# Tuning a minibinder against a Moraxellaceae DUF6968 protein

Target, a DUF6968 domain-containing protein from Moraxellaceae: MTQQDSKEKETVKYVIAERQLLAKMRSGEVRLIKMQIGLPEPVESKWEAEIALDGLYPNVVKVPGVDSFQCLNLSFGVVRTALEKFVEAGGQLYWKDGSGPLGLVDLFS

Starting binder, 73 residues: NDDEAVVGQISGEVRAFIESNSDVLRDGEDDPEYRPNFDLLVDFLRKRFKRQLGVRLTQRQLIRIIKKVLAEQ

A model of the two together, with the target as the first chain:
């Protein structure tokens, strides 16, 4: 494991889907968050996609699958879990133009 | 006993997910840089276990199971 060249934050290499939201923390702080899902690619004997959740989580999540479809399906599941945790902790989500607050139904229907 | 039974029932999907994120799941619980991602992954896996196996695991039980899976590597 190399650690000295990781000064720059991990990023999603080939973004295929992106969403930006305003996140209002329980503290009242408002932050722009950006969620990205990367192109699934073959890795070893499986497929793997990358997810970034900038503003909520500092590091990339790896999402394996038996095929690219499963990678994407599970990737949305991870994103959903992240937003659920934020809201359950007292956070509020808004579209970039400030409309909201949004519920998960508004985001995943 | 109960943990071993759950380890034996882990789907290939869940096992692959644990393996793909092994650095965070192995070391992230006590590392402030990775702790947010560790917590996210554990919560995601807990929901998958409940959905796939009908088993409601506590967070502590799930973390023990994840560590057992990682130790098999």

The site spans a target helix (Leu74 to Lys85), strands carrying Glu48 and Val61 to Pro64, and a loop from Tyr57 to Asn59. The binder's helix 1 lies against the strands, with its Phe17 on the target's Val63, Pro64 and Val78. Its helix 3 runs from the loop to the target helix, where binder Leu40 and Phe44 pack and binder Asp43 and Lys47 form salt bridges.

Every structure and outcome here is a computed prediction, and none comes from an assay. Each variant is built on the working design, meaning the best so far, and compared with it. Substitutions are always in the binder.

## The two ends of helix 3

The first variant changes asparagine 37 to serine and arginine 48 to leucine, and is predicted to strengthen binding. Asn37 hydrogen bonds to the backbone of target Asn59, and the shorter Ser37 still bonds to that residue. Leu48, like the arginine, only grazes target Leu74. Elsewhere, binder Phe44 gains packing on Leu74 and binder Lys47 a hydrogen bond to target Thr81, while binder Glu33 loses its backbone bond to Asn59. A small polar group may suit the loop, and leucine may suit the hydrophobic surroundings of Leu74, but the two effects can't be separated. Both substitutions enter the working design.

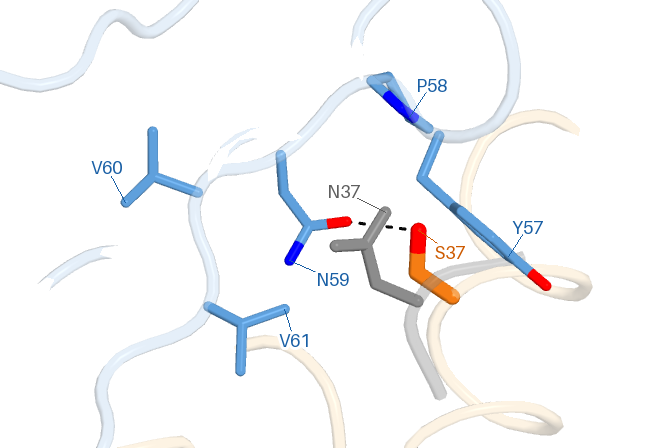
Asparagine 37 to serine beside target Tyr57 to Val61, with the old side chain in gray, the new one in orange and target residues in blue. The close-ups each come from a single predicted structure, whose polar contacts are dashed; the discussion ignores those that don't recur across predictions.

## Helix 2, the N-terminus and helix 4

Changing aspartate 23 to lysine and leucine 53 to tyrosine gives a predicted loss. Asp23, in helix 2, has no steady target contact, whereas Lys23 rests against target Lys7. Bringing positive charges together could be the cost. Position 53 stays off the target either way, so any effect there would be indirect. Neither substitution is kept.

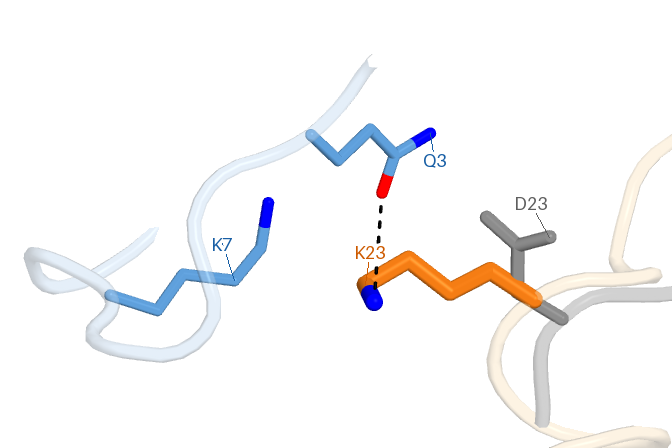
Aspartate 23 to lysine, with target Gln3 and Lys7.

Asparagine 1 to serine with glutamine 59 to proline is predicted to be harmless, though no improvement. Neither the binder's first residue nor its position 59, in helix 4, holds a contact with the target before or after. The working design stays as it is.

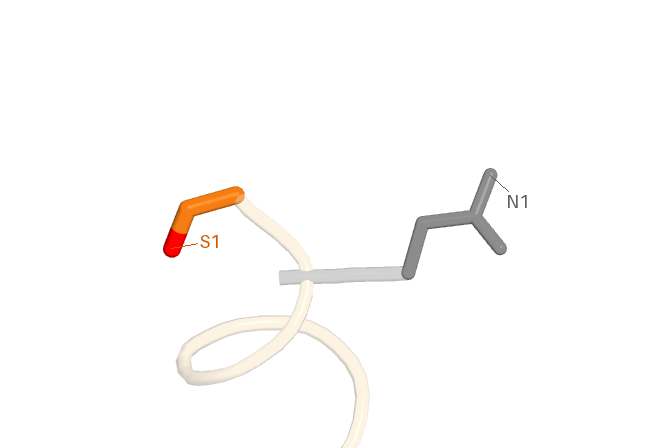
Asparagine 1 to serine, with the old binder laid onto the new pose and no target residue near enough to draw.

The next variant pairs asparagine 1 to serine with valine 7 to methionine, and predicted binding is about unchanged. Position 7 sits early in helix 1, and even the longer methionine makes no lasting contact. Ser1 again stays clear of the target, and neither is adopted.

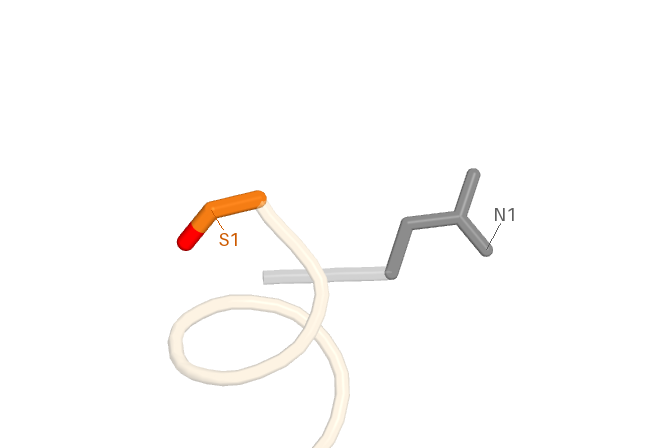
Asparagine 1 to serine, shown by laying the old binder onto the new pose, with no target residue in drawing range.

## The face toward the target's strands

With leucine 41 to isoleucine and arginine 64 to alanine, the binder is less likely to bind, by the model. Leu41, in helix 3, packs against target Val61, and Ile41 loses that contact. Isoleucine is just as hydrophobic, but it branches closer to the backbone and presents a different shape. Binder position 64, in helix 4, is off the interface in both forms, so Leu41 is the likelier explanation. The variant is dropped.

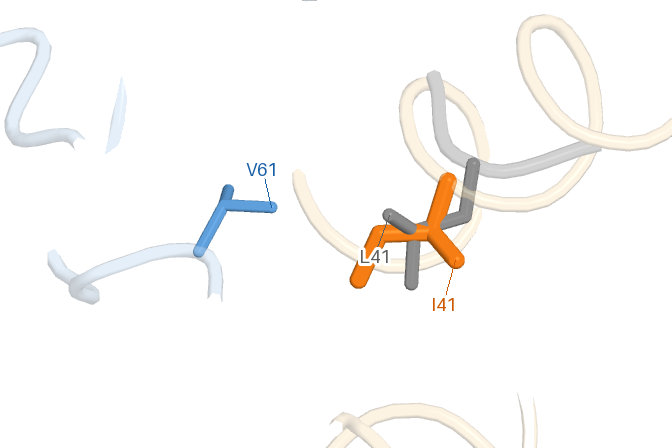
Leucine 41 to isoleucine, next to target Val61.

Glutamate 13 to valine, alanine 16 to glycine and tyrosine 34 to alanine together are predicted to weaken binding. Binder Glu13 packs on target Leu74, Ala16 on Pro64, and Tyr34 on Pro58 and Asn59. Each smaller replacement makes only glancing contact. Binder Ser20 also loses its packing on Pro64, as does Phe44 on Leu74. New contacts with target Asn59 apparently don't make up for the thinner packing, and glycine may also loosen helix 1. None of these is kept.

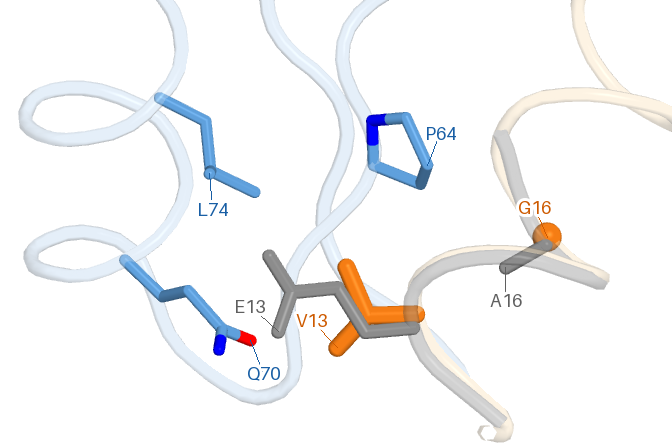
Glutamate 13 to valine and alanine 16 to glycine, with target Pro64, Gln70 and Leu74.

Combining glutamate 13 to alanine, phenylalanine 17 to asparagine and serine 20 to alanine brings a large predicted loss. The model can't place this binder reliably, so only the old contacts can guide us. In the working design, Phe17 covers target Val61, Val63, Pro64 and Val78, Ser20 hydrogen bonds to target Glu48, and Glu13 leans on target Leu74. Asparagine is a small, polar substitute for a ring on such a hydrophobic patch, and alanine has no hydroxyl to offer Glu48. Either could contribute, and the variant is discarded.

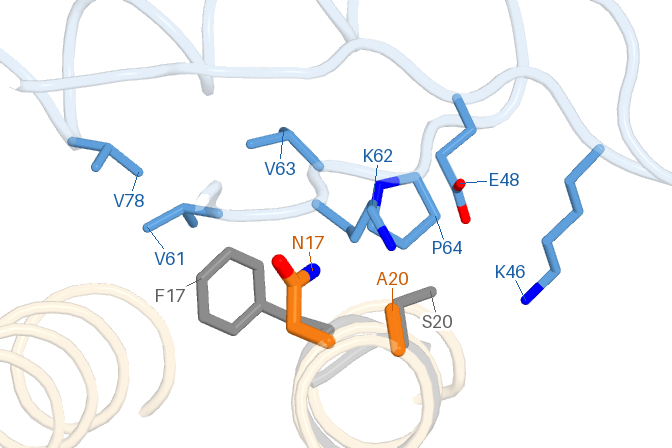
Phenylalanine 17 to asparagine and serine 20 to alanine, with target Lys46, Glu48, Val61 to Pro64 and Val78.

Phenylalanine 17 to tyrosine, serine 20 to asparagine and leucine 48 to phenylalanine make a variant that the model finds far less likely to bind. Tyr17 keeps target Pro64 but loses the valines. Asn20 preserves the hydrogen bond to target Glu48 while giving up Pro64, and Phe48 now packs properly on target Leu74. The shrunken footprint at position 17 is the most visible cost, perhaps because the added hydroxyl fits poorly among nonpolar side chains. The working design carries on unchanged.

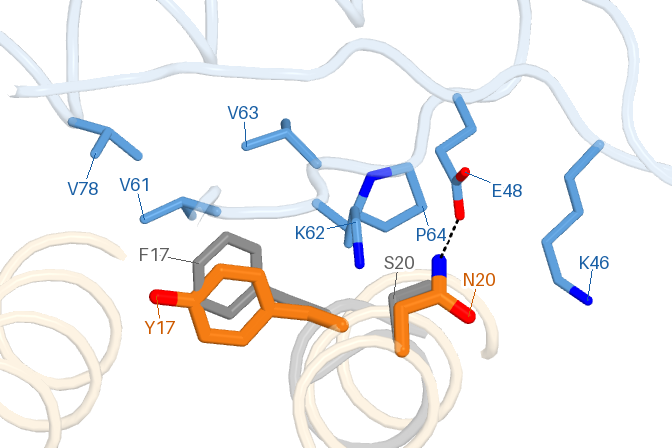
Phenylalanine 17 to tyrosine and serine 20 to asparagine, near target Lys46, Glu48, Val61 to Pro64 and Val78.

Asparagine 1 to serine, isoleucine 18 to valine and aspartate 30 to valine yield a predicted gain. None of these positions has a steady target contact before or after, yet the interface shifts. Binder Glu19 forms a salt bridge with target Lys46, Ser20 packs on Glu48 instead of Pro64, and Val24 reaches Asn59. Binder Phe17 loses target Val78, and Tyr34 loses Pro58.

Ser1 appeared in two neutral variants, which points toward Val18 in helix 1 or Val30 in a loop. They may adjust how the binder sits, but the contacts don't settle the cause. All three join the working design.

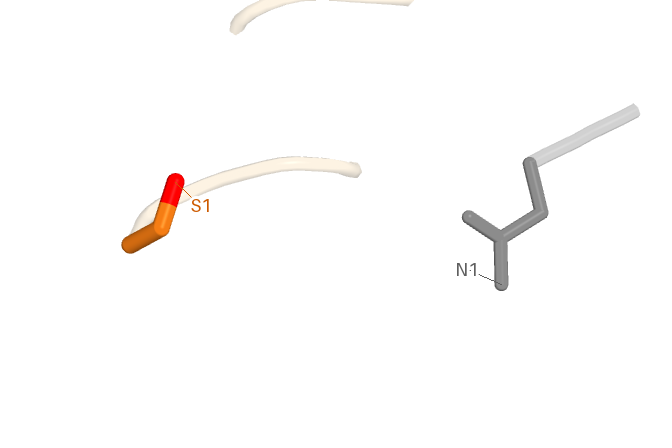
Asparagine 1 to serine, with the old binder superposed on the new pose and no target residue close enough to show.

## Helix 3 along the target's helix and loop

Serine 20 to glutamate, aspartate 43 to tryptophan and phenylalanine 44 to threonine are predicted to be very harmful as a set. No dependable pose emerges. Binder Phe44 had covered target Leu74, Gly77, Val78 and Thr81, where the glycine's lack of a side chain leaves room for a flat ring. Threonine is probably too small to fill that space. Tryptophan also can't replace the salt bridge from Asp43 to target Lys85, and Glu20 would bring a negative charge toward target Glu48. Nothing is carried forward.

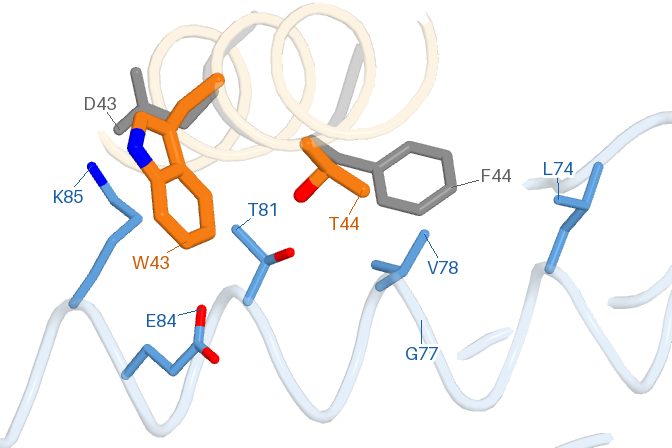
Phenylalanine 44 to threonine and aspartate 43 to tryptophan, laid onto the earlier pose beside target Leu74, Gly77, Val78, Thr81, Glu84 and Lys85.

A variant with phenylalanine 17 to tyrosine, serine 37 to glutamine and leucine 41 to methionine is predicted to weaken binding sharply. This time Tyr17 keeps the phenylalanine's contacts with target Val63 and Pro64. The longer Gln37 leaves target Asn59 to bond with the backbone of Val60 and pack on Val61, while Met41 loses Val61. The salt bridge to target Lys46 disappears, and binder Asp23 ends up near the like-charged target Glu10. Glutamine may be too long for this spot, though the blame can't be divided. The variant is set aside.

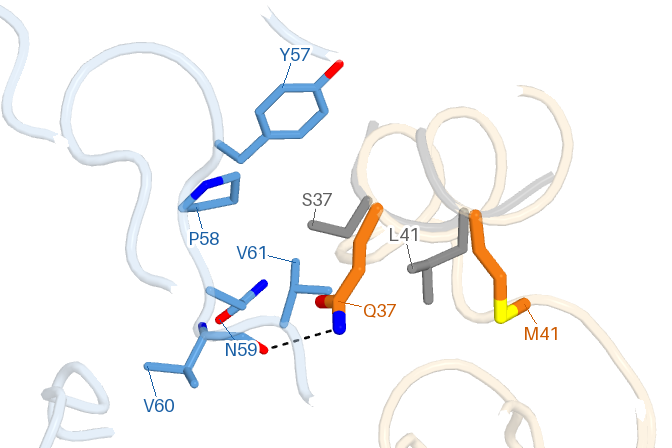
Serine 37 to glutamine and leucine 41 to methionine, along target Tyr57 to Val61.

Tyrosine 34 to phenylalanine, leucine 41 to valine and phenylalanine 44 to tyrosine look conservative, but the predicted loss is large. Phe34 still packs on target Asn59, and Val41 on target Val61. Tyr44 keeps target Gly77, Val78 and Thr81, losing only Leu74. So small a change in contacts doesn't fully explain the result, although valine's smaller size or a poorly accommodated hydroxyl at 44 may matter. None is retained.

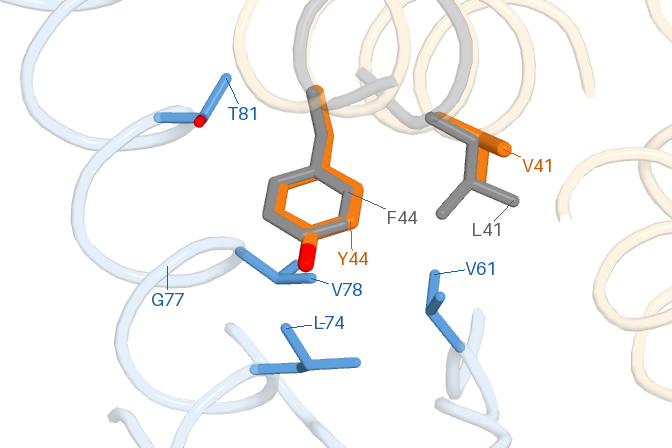
Phenylalanine 44 to tyrosine and leucine 41 to valine, with target Val61, Leu74, Gly77, Val78 and Thr81.

After asparagine 21 to aspartate, phenylalanine 44 to threonine and lysine 47 to leucine, the binder is much less likely to bind, by the model. Its placement is too uncertain to read contacts from. Binder Asn21 had hydrogen bonded to the backbone of target Lys62, and aspartate lacks the amide's ability to donate such a bond. Leucine can't reproduce the salt bridge from Lys47 to target Glu84. Both Thr44 variants lose a clear pose, which suggests the ring matters, though neither tests it alone. This one is dropped too.

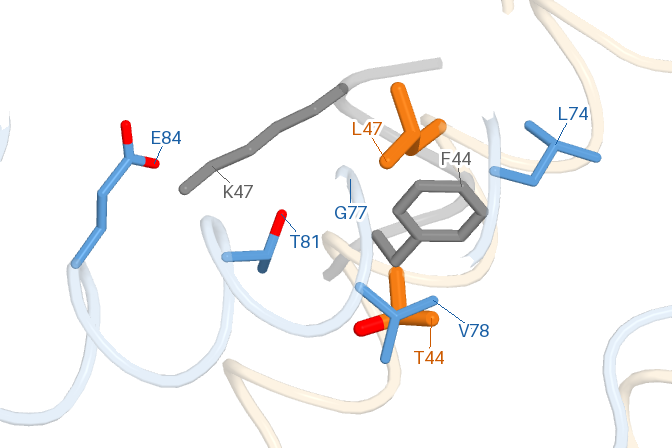
Phenylalanine 44 to threonine and lysine 47 to leucine, with target Leu74, Gly77, Val78, Thr81 and Glu84.

## Polar contacts around the site

Serine 20 to phenylalanine with tyrosine 34 to lysine is predicted to be harmful. Phe20 spreads over target Val43, Lys46, Glu48 and Lys62 to Pro64, but gives up the serine's hydrogen bond to Glu48. Lys34 merely brushes target Asn59, where the tyrosine packed. A ring pressed against charged residues may be a poor trade for a hydrogen bond, or the cost may lie at position 34. Broader contact at one position doesn't guarantee a better prediction, and the working design stands.

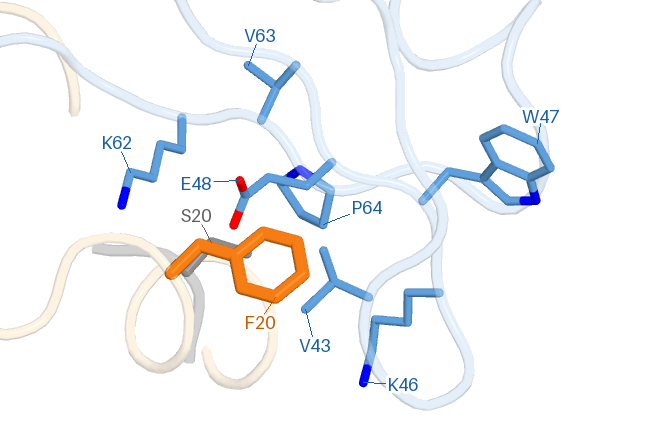
Serine 20 to phenylalanine, among target Val43, Lys46, Trp47, Glu48 and Lys62 to Pro64.

A large predicted loss follows asparagine 21 to glycine, lysine 47 to histidine and leucine 48 to isoleucine. The model offers no trustworthy arrangement of the complex. Glycine removes the side chain that bonded to the backbone of target Lys62, and histidine, shorter than lysine and mostly uncharged, is a weak partner for target Glu84. Leu48 had only skimmed target Leu74. Phe44 is intact here, so the polar contacts may matter in their own right. The substitutions aren't kept.

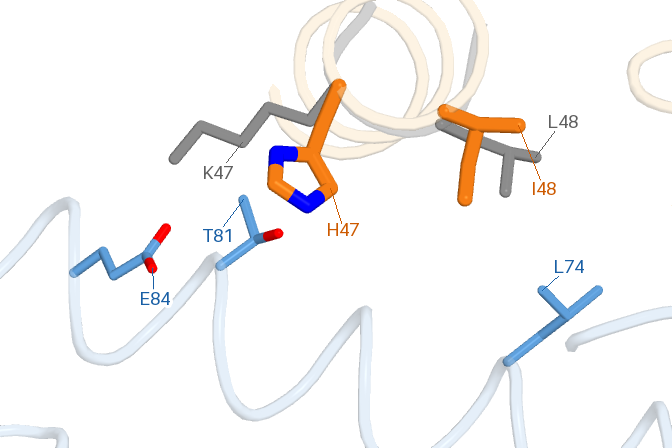
Lysine 47 to histidine and leucine 48 to isoleucine, laid onto the earlier pose near target Leu74, Thr81 and Glu84.

Aspartate 2 to asparagine with serine 37 to threonine leaves predicted binding about where it was. Position 2 doesn't engage the target, and Thr37 both hydrogen bonds to and packs on target Asn59, as serine does. Binder Ser20 gains target Lys62 while Pro36 loses Pro58. There seems to be room for the extra methyl group, but the working design keeps Asp2 and Ser37.

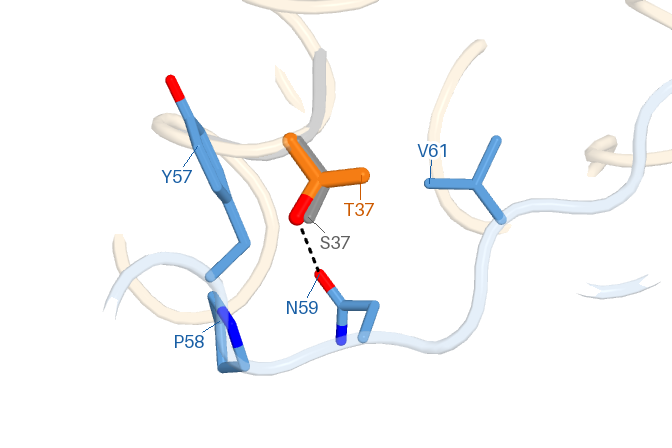
Serine 37 to threonine, with target Tyr57, Pro58, Asn59 and Val61.

## What this target wants from a binder

The best design overall is: SDDEAVVGQISGEVRAFVESNSDVLRDGEVDPEYRPSFDLLVDFLRKLFKRQLGVRLTQRQLIRIIKKVLAEQ

It differs from the start at Ser1, Val18, Val30, Ser37 and Leu48. By the model, it is far more likely to bind, and its interface is predicted with confidence.

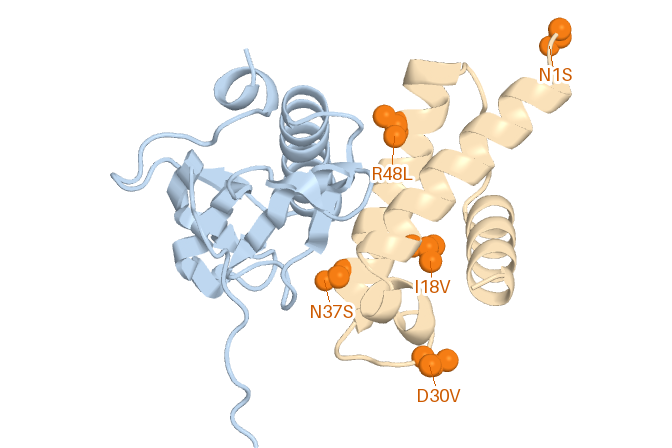
The final complex, with the target in pale blue, the binder in pale orange and side chains that differ from the start as orange spheres.

Since substitutions always come in groups, the preferences at single positions are inferences. The predictions favor a hydrophobic center, with binder Phe17 on target Val63 and Pro64, Phe44 on the Leu74 to Thr81 stretch, and Leu41 on Val61. Binder Leu40, never varied, packs on target Tyr57, Val78, Thr81 and Ala82. Every variant that replaces either phenylalanine, even with tyrosine, or alters Leu41 has weaker predicted binding.

Around that center, the predictions favor well-matched polar groups. Binder Ser20 bonds to target Glu48, and Asn21 to the backbone of Lys62. At target Asn59, a short hydroxyl side chain at binder position 37 does well, with Tyr34 packing alongside. Binder Glu19, Glu33, Asp43 and Lys47 pair with the opposite charges of target Lys46, Lys7, Lys85 and Glu84, respectively.

The predictions argue against thinning the packing, placing like charges together, trading polar partners for bulky hydrophobic ones, or putting a long side chain at 37. They also suggest that binder positions off the interface are worth exploring, since one predicted gain comes entirely from residues with no steady contact with the target.